Designing an antibody Fv against bacterial large ribosomal subunit protein bL21

Target sequence: MYAIVKTGGKQYKVAEGDLVKVEKIEGEPGSAVALTPVLVVDGADLTSGDKLENVAVNAEIVEHVRGPKIRGMHYKNKTGYKRRWGHRQALTVLKITGIK

Starting Fv: VH: QVQLVQSGAEVKKPGASVKVSCKASGYTKDIYFINWVRQAPRQGLEWMGMILVELGVTRYAQKFKDRVTMTRDTSTSTVYMELSSLRSEDTAVYYCARADLPTEYYELDYWGQGTLVTVSS VL: DIVMTQTPLSLSVTPGQPASISCRSSESVVLKKGINYLYWYLHKPGQPPQLLIYLGSKRYSGVPDRFSGSGSGTDFTLKISRVEAEDVGVYYCMQNLDLIYTFGGGTKVEIK

Here is the predicted structure of the unmutated complex.
């Protein structure tokens, strides 16, 4: 059984027991989080729309991490230098504890 | 920008099969359905079924379930609709259309250009 | 399957005049949350169908504000406040409750 969940403007395919890195969610490690399902897939059965109101996708915050460093341009010779900056996306690792 | 590009027109004899392709191009990282909708001459739009591209799960309209097969090739971002045991009534323009999951309502927002299939004896 | 019935079958409209298209479903396309799983499409000659209205009343991106949808449950209406030459084509309502899609029979709109 899989769910497609939407959080932080992105979609994730999840199953019970998965570890998933998502956009940062507030909360302490060990806290429970409910994810919003947009589709549940159970073999050939699809559940969508208002029928998802009774479906819970439960997760636990495992840790907060940063994504890979994204290098800015480091090009001399032009004014308006692109500063050397590492942008590291703030992420949260979730363990999917159940779909039901 | 997402585009759906379909294979070219086909002429078939009754009893044959046809396989129409629909290739998604652009930066498509989302999870989505591809639907197939046809229009016969002087007829309305008719939904045939859909495929969840990520998982290959299919759902077919009752009218077509015994004759239609939808598949995908994830390496080429292409889906296929195969209709078997063709009849003259299957002469139509066949469209693929995307239903995007982020809206959670699965409206058909992007359409391919259409593929004319002519079944003639 | 949910049957979608459109009226009228065709309209011949003087440019600048309003048009109204009715769509009825054999079963409600609304569940407990009040969401109408009802959509309007325009199929112009030589083009693929295009989405105009989703969820009964919401205009899709880029659709002119002369198009409006209304209704709930089993009875829905598409209105064009001032018909223009570019609005010629066949209009379809569609429902997708439970991810089973059915279209209405279509309403042809022509300019007089």
């Amino acid at each position: 059984m899989y769910a497609i969940v939407k959080t932080g403007g992105k979609q994730y395919k999840v199953a019970e027991g998965d570890l998933v890195k998502v956009e940062k969610i507030e909360g302490e490690p060990g806290s429970a989080v409910a994810l919003t399902p947009v589709l549940v897939v159970d073999g050939a059965d699809l559940t969508s729309g208002d029928k998802l109101e009774n479906v819970a996708v439960n997760a636990e915050i495992v840790e907060h991490v940063r994504g890979p460093k994204i290098r800015g341009m480091h090009y001399k010779n032009k004014t308006g230098y692109k500063r050397r900056w590492g942008h590291r996306q703030a992420l949260t690792v979730l363990k999917i504890t159940g779909i039901k | 920008q997402v585009q759906l590009v379909q294979s070219g027109a086909e002429v078939k004899k009754p009893g044959a099969s046809v396989k129409v392709s629909c290739k998604a191009s652009g930066y498509t990282k989302d999870i989505y359905f591809i639907n197939w909708v046809r229009q016969a001459p002087r007829q309305g739009l008719e939904w045939m079924g859909m495929i969840l591209v990520e998982l290959g799960v299919t759902r077919y309209a009752q009218k077509f379930k015994d004759r239609v097969t939808m598949t995908r090739d994830t390496s080429t971002s292409t889906v296929y609709m195969e209709l078997s045991s063709l009849r003259s009534e299957d002469t139509a323009v066949y469209y693929c259309a995307r239903a995007d999951l982020p809206t959670e309502y699965y409206e058909l927002d992007y359409w391919g250009q259409g593929t004319l299939v002519t079944v003639s004896s | 399957d949910i049957v979608m019935t459109q009226t009228p079958l065709s309209l011949s409209v003087t440019p600048g005049q309003p048009a109204s298209i009715s769509c009825r479903s054999s079963e409600s396309v609304v569940l407990k949350k009040g969401i109408n799983y009802l959509y309007w499409y325009l199929h112009k000659p030589g083009q693929p169908p295009q989405l105009l209205i989703y969820l009964g009343s919401k205009r899709y991106s880029g659709v002119p504000d002369r198009f409006s949808g209304s209704g709930s449950g089993t009875d829905f209406t598409l209105k064009i406040s001032r018909v223009e030459a570019e609005d010629v084509g066949v209009y379809y309502c569609m429902q997708n409750l439970d991810l089973i899609y059915t279209f209405g029979g279509g309403t042809k709109v022509e300019i007089k």

Numbering is sequential along each chain, with no antibody scheme, and binder residues are marked heavy or light. All structures and outcomes here are computed, and none has been checked by experiment.

The heavy chain covers a strand surface where target I4, V38, L39, V41 and L46 lie beside the polar K6, Q11 and K13. The light chain meets the neighboring loop and helix, around target S48, D50 and K51. Each trial modifies the best design so far, and its changes are carried forward only where stated.

Trial 1. Heavy I31→H with heavy L101→Q is computed to be unfavorable. Heavy H31 still touches target I4 but loses the packing and backbone hydrogen bond with Q11. Heavy Q101 bonds to target Q11, giving up the leucine's contacts with I4, V38 and L39, and hydrogen bonds to target K6 and V38 disappear nearby. Polar replacements probably cover this hydrophobic patch less well.

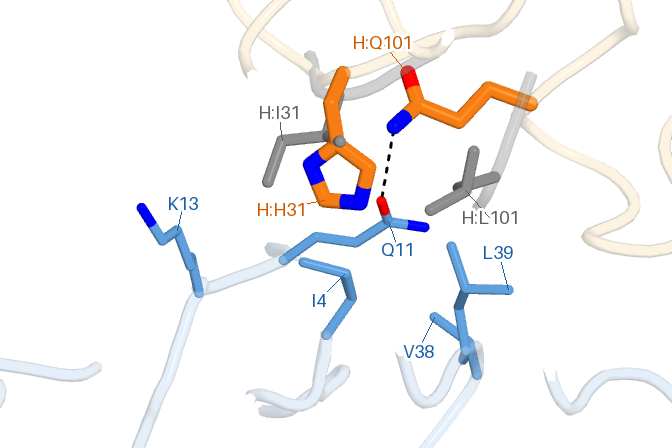
Heavy I31→H and L101→Q beside target I4, Q11, V38 and L39, with old side chains gray, new ones orange and target residues blue. Here and below, any dashes link polar atoms that lie close in one sampled model; some don't hold up in repeat predictions, and the text doesn't count them.

Trial 2. For heavy M50→G and heavy P102→Q, the predicted effect is negative. Glycine removes only a marginal contact with target L46, while glutamine keeps the proline's contacts with target K6 and Q11. The contacts do not explain the decline, though removing methionine might leave a cavity in the antibody.

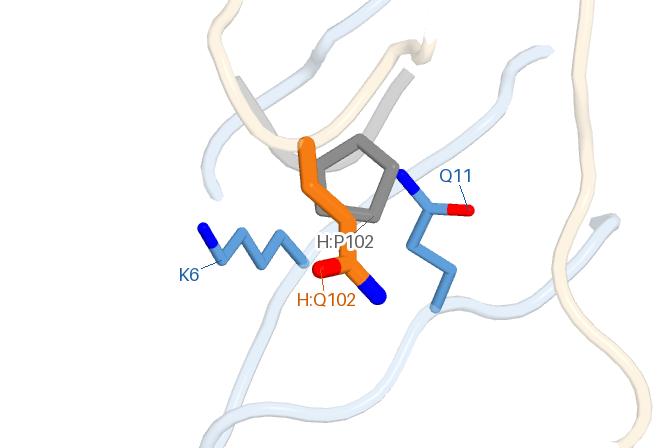
Heavy P102→Q beside target K6 and Q11.

Trial 3. With heavy D30→Q, heavy F33→M and light D98→Q, the Fv is expected to be a much weaker binder. Previously, heavy D30 grazed target Q11, heavy F33 rested on target L39 and L46, and light D98 formed a salt bridge with target K51. The variant cannot be placed reliably, so loss of the ring and the charge pair is only a plausible cause.

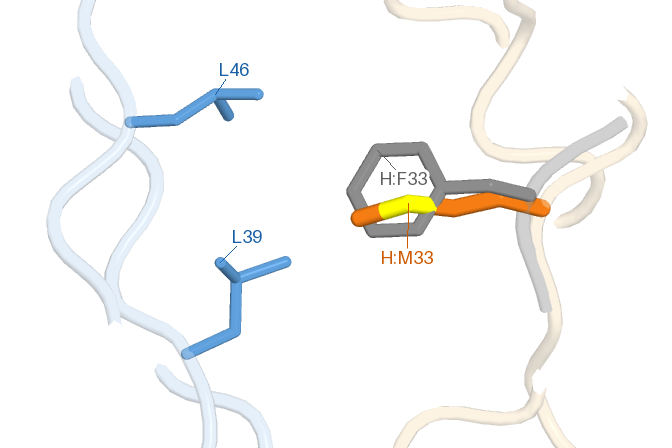
Heavy F33→M with target L39 and L46.

Trial 4. Heavy F33→R, heavy R59→L and heavy L101→F have a strongly negative predicted effect. The original residues together covered target I4, V38, L39 and L46, and no dependable pose emerges without them. Arginine may bring charge against the target's leucines, while phenylalanine may crowd heavy position 101.

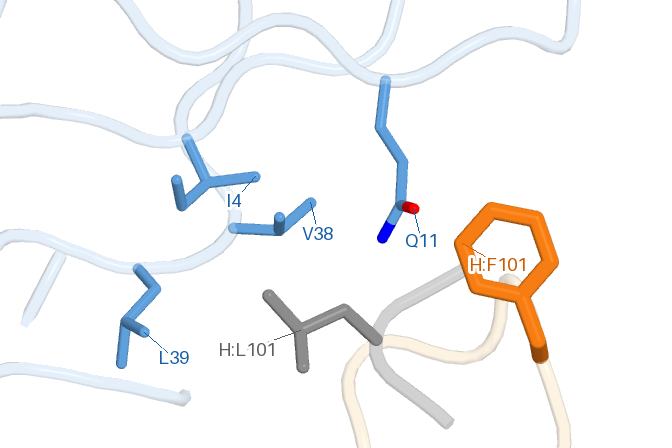
Heavy L101→F, overlaid on the earlier pose, with target I4, Q11, V38 and L39.

Trial 5. Combining heavy F33→H, heavy L52→W and light I35→R is computed to be highly unfavorable. Heavy F33 and L52 both lay against target L39, whereas light I35 only brushed target D50. The new contacts are uncertain, but a more polar ring beside a bulky tryptophan could spoil the fit around target L39.

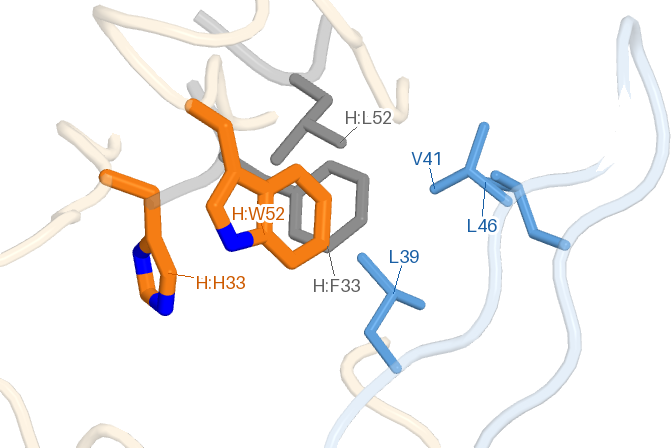
Heavy L52→W and F33→H near target L39, V41 and L46.

Trial 6. Heavy F33→M plus heavy M50→W is expected to give a weaker binder. Tryptophan reaches target L46, but heavy M33 holds neither of the leucines that the phenyl ring touched. The pose shifts, adding a backbone hydrogen bond from heavy D30 to target Q11 and breaking the salt bridge between heavy E54 and target K13. The added ring apparently cannot stand in for the one removed.

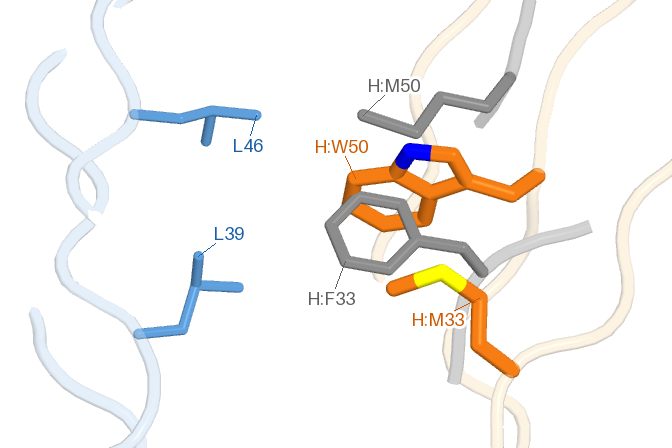
Heavy F33→M and M50→W with target L39 and L46.

Trial 7. The predicted effect of light K33→R and light D98→L is negative. Light K33 had leaned on target D50, and light D98 had paired with target K51. The variant's placement is unclear. Since arginine preserves charge and leucine cannot form a salt bridge, the lost aspartate is the likelier cause.

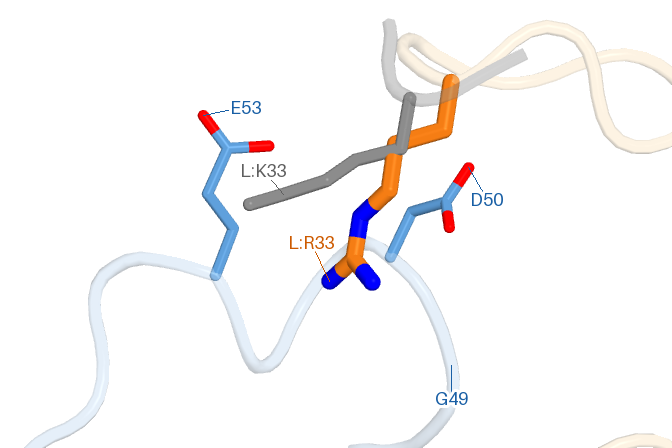
Light K33→R near target G49, D50 and E53.

Trial 8. Heavy L52→I with light L31→R is computed to be unfavorable. Heavy position 52 switches from target L39 to L46, heavy F33 loses both, and heavy E54 loses its salt bridge. Light R31 still touches target D50 but also approaches target K51, where positive charges may repel. Either disturbance could matter.

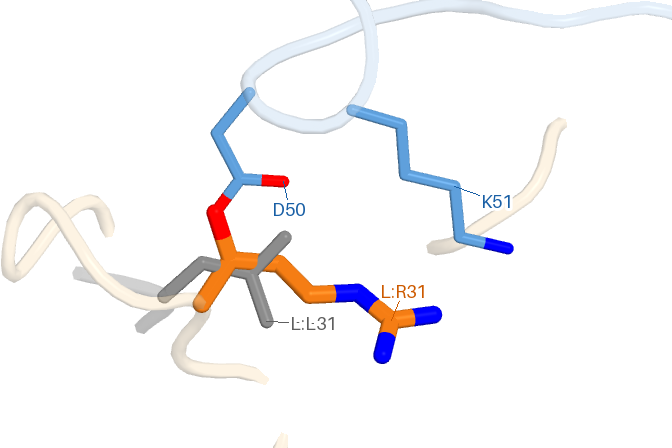
Light L31→R beside target D50 and K51.

Trial 9. Pairing light L31→R with light L99→Q yields a design expected to be a weaker binder. This time arginine forms a salt bridge with target D50, although light K33 loses its contact there. Glutamine only skims target L39 and S48, where leucine had settled against target L46 and S48. The new charge pair seems insufficient to repay the lost packing.

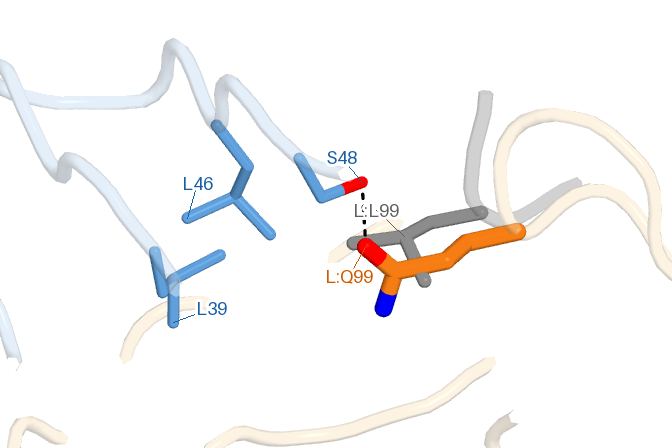
Light L99→Q with target L39, L46 and S48.

Trial 10. Heavy E107→A and light L31→E have a positive predicted effect, and both are carried forward. Where leucine simply touched target D50, light E31 also contacts target G49 and hydrogen-bonds to the D50 backbone, perhaps offsetting the closeness of two acids. Light K32 replaces light K33 against target D50, while heavy P102 loses its bond to target K6. Heavy position 107 has no lasting contact before or after, but could contribute indirectly.

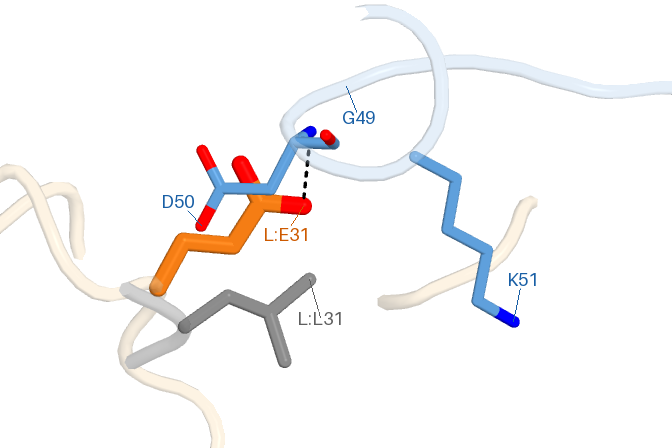
Light L31→E beside target G49, D50 and K51.

Trial 11. Heavy L52→I and heavy R59→Q are computed to be very unfavorable. In the best design so far, heavy L52 only grazes target L39 and V41, and heavy R59 lies along target L46. No trustworthy pose remains, possibly because glutamine offers less reach than arginine and isoleucine branches closer to the backbone than leucine.

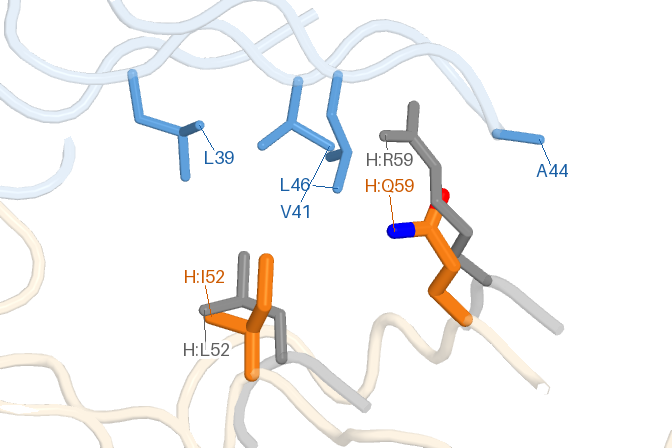
Heavy R59→Q and L52→I with target L39, V41, A44 and L46.

Trial 12. With heavy L55→F and heavy V57→L, a weaker binder is expected. Heavy F55 keeps target K13 but trades target Y2 and V41 for I4, and heavy L57 keeps target V41 but loses L46. Heavy R59 gains a bond to the target A44 backbone, yet heavy E54 loses its salt bridge and heavy F33 leaves target L46. The extra bulk appears to displace useful neighbors.

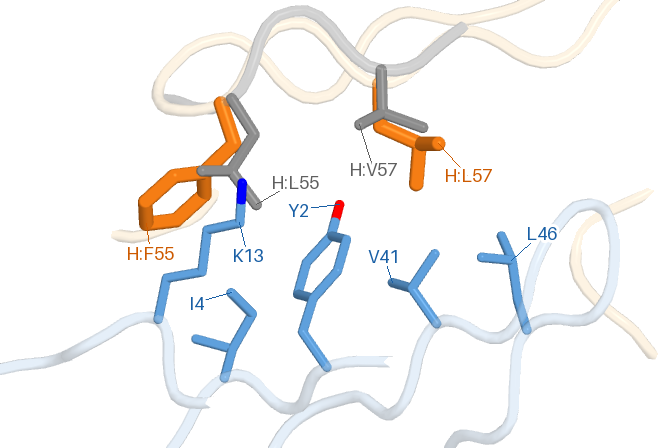
Heavy L55→F and V57→L, with the old binder overlaid on the new pose, near target Y2, I4, K13, V41 and L46.

Trial 13. For light E31→D, light K32→D and light D98→A, the predicted effect is strongly negative. The old residues supplied backbone hydrogen bonds with target D50 and salt bridges to target E53 and K51. The new arrangement is unresolved, but reversing light K32's charge probably repels target D50 and E53, and alanine cannot pair with target K51.

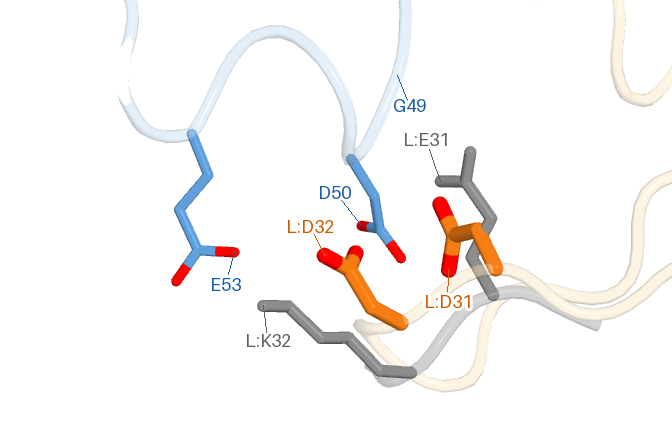
Light E31→D and K32→D, overlaid on the earlier pose, with target G49, D50 and E53.

Trial 14. Heavy L101→V with heavy P102→G is computed to be favorable, and both are kept. By this stage the leucine touches only target I4, whereas valine reaches target L39 too. Glycine gives up the proline's contact with target V38 and restores the backbone hydrogen bond to target K6, while heavy D100 gains a bond to target Q11. Smaller residues and a freer backbone may together let the loop seat better.

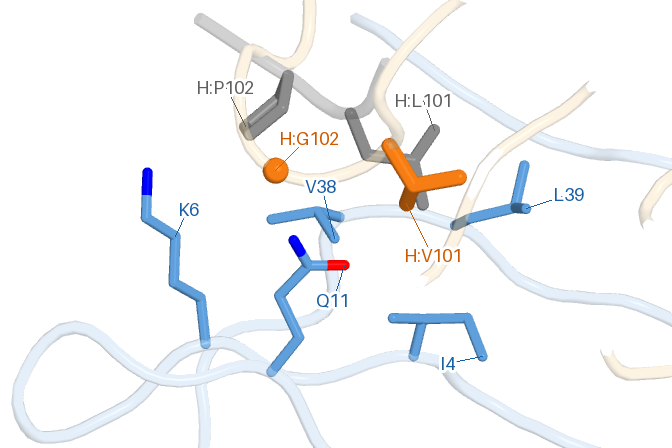
Heavy L101→V and P102→G among target I4, K6, Q11, V38 and L39.

Trial 15. Heavy T28→D, heavy T58→P and heavy Y106→F are expected to make a stronger binder, and all are retained. Heavy F106 stays on target S48 but lacks the hydroxyl that bonded to the target V38 backbone. Heavy positions 28 and 58 have no persistent contacts in either form. Heavy R59 gains a bond to the backbone of target L46, as light L99 loses contact with that residue. Proline might steady the adjacent arginine, though no single change can be credited.

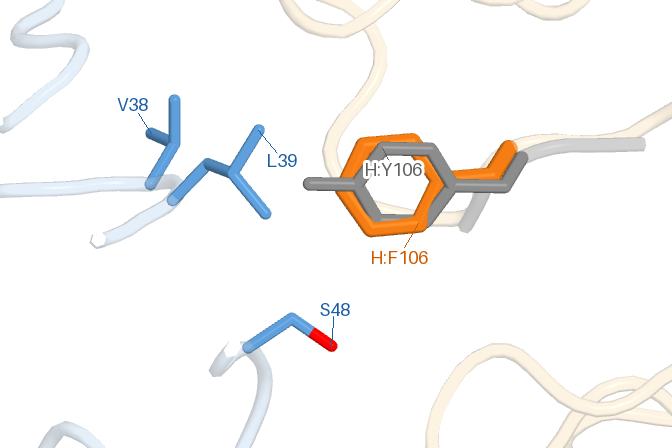
Heavy Y106→F with target V38, L39 and S48.

Trial 16. Heavy R59→E, heavy V101→I and heavy G102→D have a large negative predicted effect. Heavy D102 makes a salt bridge to target K6 and a hydrogen bond to Q11, replacing glycine's backbone bond. However, heavy E59 hardly reaches target L46, heavy I101 trades target L39 for Q11, heavy I31 loses its bond to target Q11, and heavy E104 leaves target V38. These losses apparently outweigh the attractive new pairing.

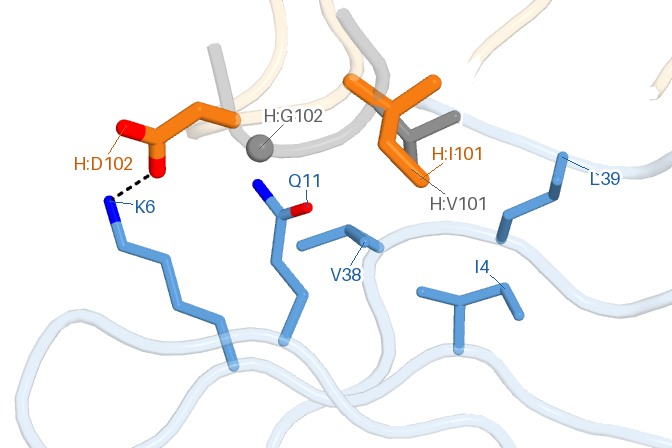
Heavy V101→I and G102→D among target I4, K6, Q11, V38 and L39.

Trial 17. Heavy R59→I, heavy G102→E and light K32→N are computed to be strongly unfavorable. The replaced residues had hydrogen-bonded to target L46, K6 and D50, respectively, with the lysine also bridging to target E53. The variant has no reliable placement, perhaps because separate anchors are disturbed at once.

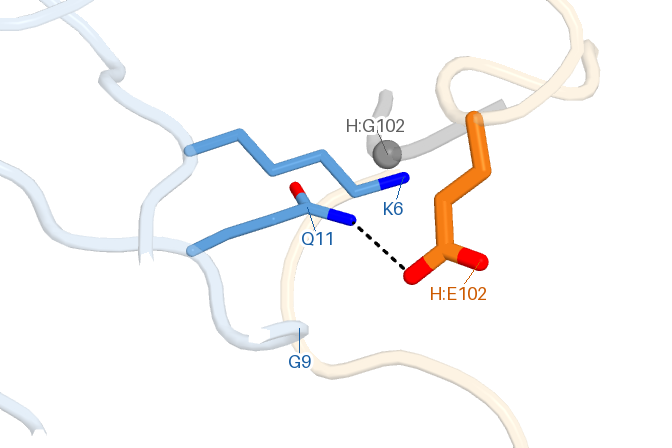
Heavy G102→E near target K6, G9 and Q11.

The overall best design comes from trial 15 and is expected to be a much stronger binder than the start, with a confidently predicted interface. It carries heavy T28→D, T58→P, L101→V, P102→G, Y106→F and E107→A, plus light L31→E.

Final Fv: VH: QVQLVQSGAEVKKPGASVKVSCKASGYDKDIYFINWVRQAPRQGLEWMGMILVELGVPRYAQKFKDRVTMTRDTSTSTVYMELSSLRSEDTAVYYCARADVGTEYFALDYWGQGTLVTVSS VL: DIVMTQTPLSLSVTPGQPASISCRSSESVVEKKGINYLYWYLHKPGQPPQLLIYLGSKRYSGVPDRFSGSGSGTDFTLKISRVEAEDVGVYYCMQNLDLIYTFGGGTKVEIK

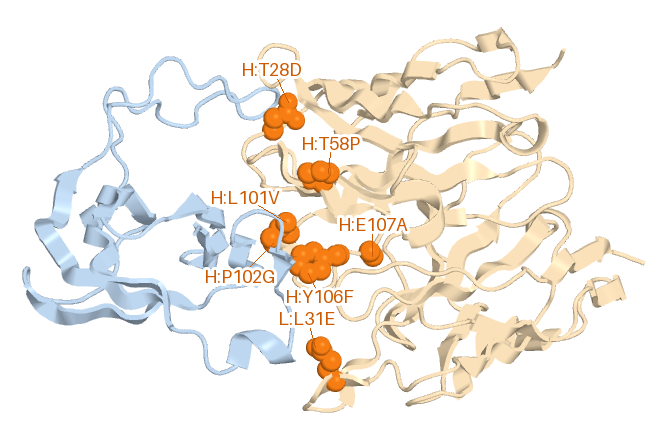
The final complex, with the target pale blue, the binder pale orange and side chains that differ from the start as orange spheres.

On the target's strands, the predictions favor closely fitted hydrophobic side chains: heavy I31 and V101 at target I4, aromatic heavy F33 across target L39 and L46, and aliphatic heavy L52, L55 and V57 around target L39 and V41. Polar anchors border this patch, with heavy E54 at target K13, heavy D100 at target Q11, the backbone of heavy G102 at target K6, and the long heavy R59 at the target L46 backbone. At the loop and helix, they favor heavy F106 and light L99 against target S48, light E31 bonding to the target D50 backbone, positive light K32 facing target E53, and negative light D98 facing target K51.

Because the changes came in groups, these individual preferences are inferences. The predictions argue against replacing heavy F33, heavy R59, light K32 or light D98, enlarging the aliphatic residues on the strands or making them polar, and adding a salt bridge at the expense of existing packing and backbone hydrogen bonds.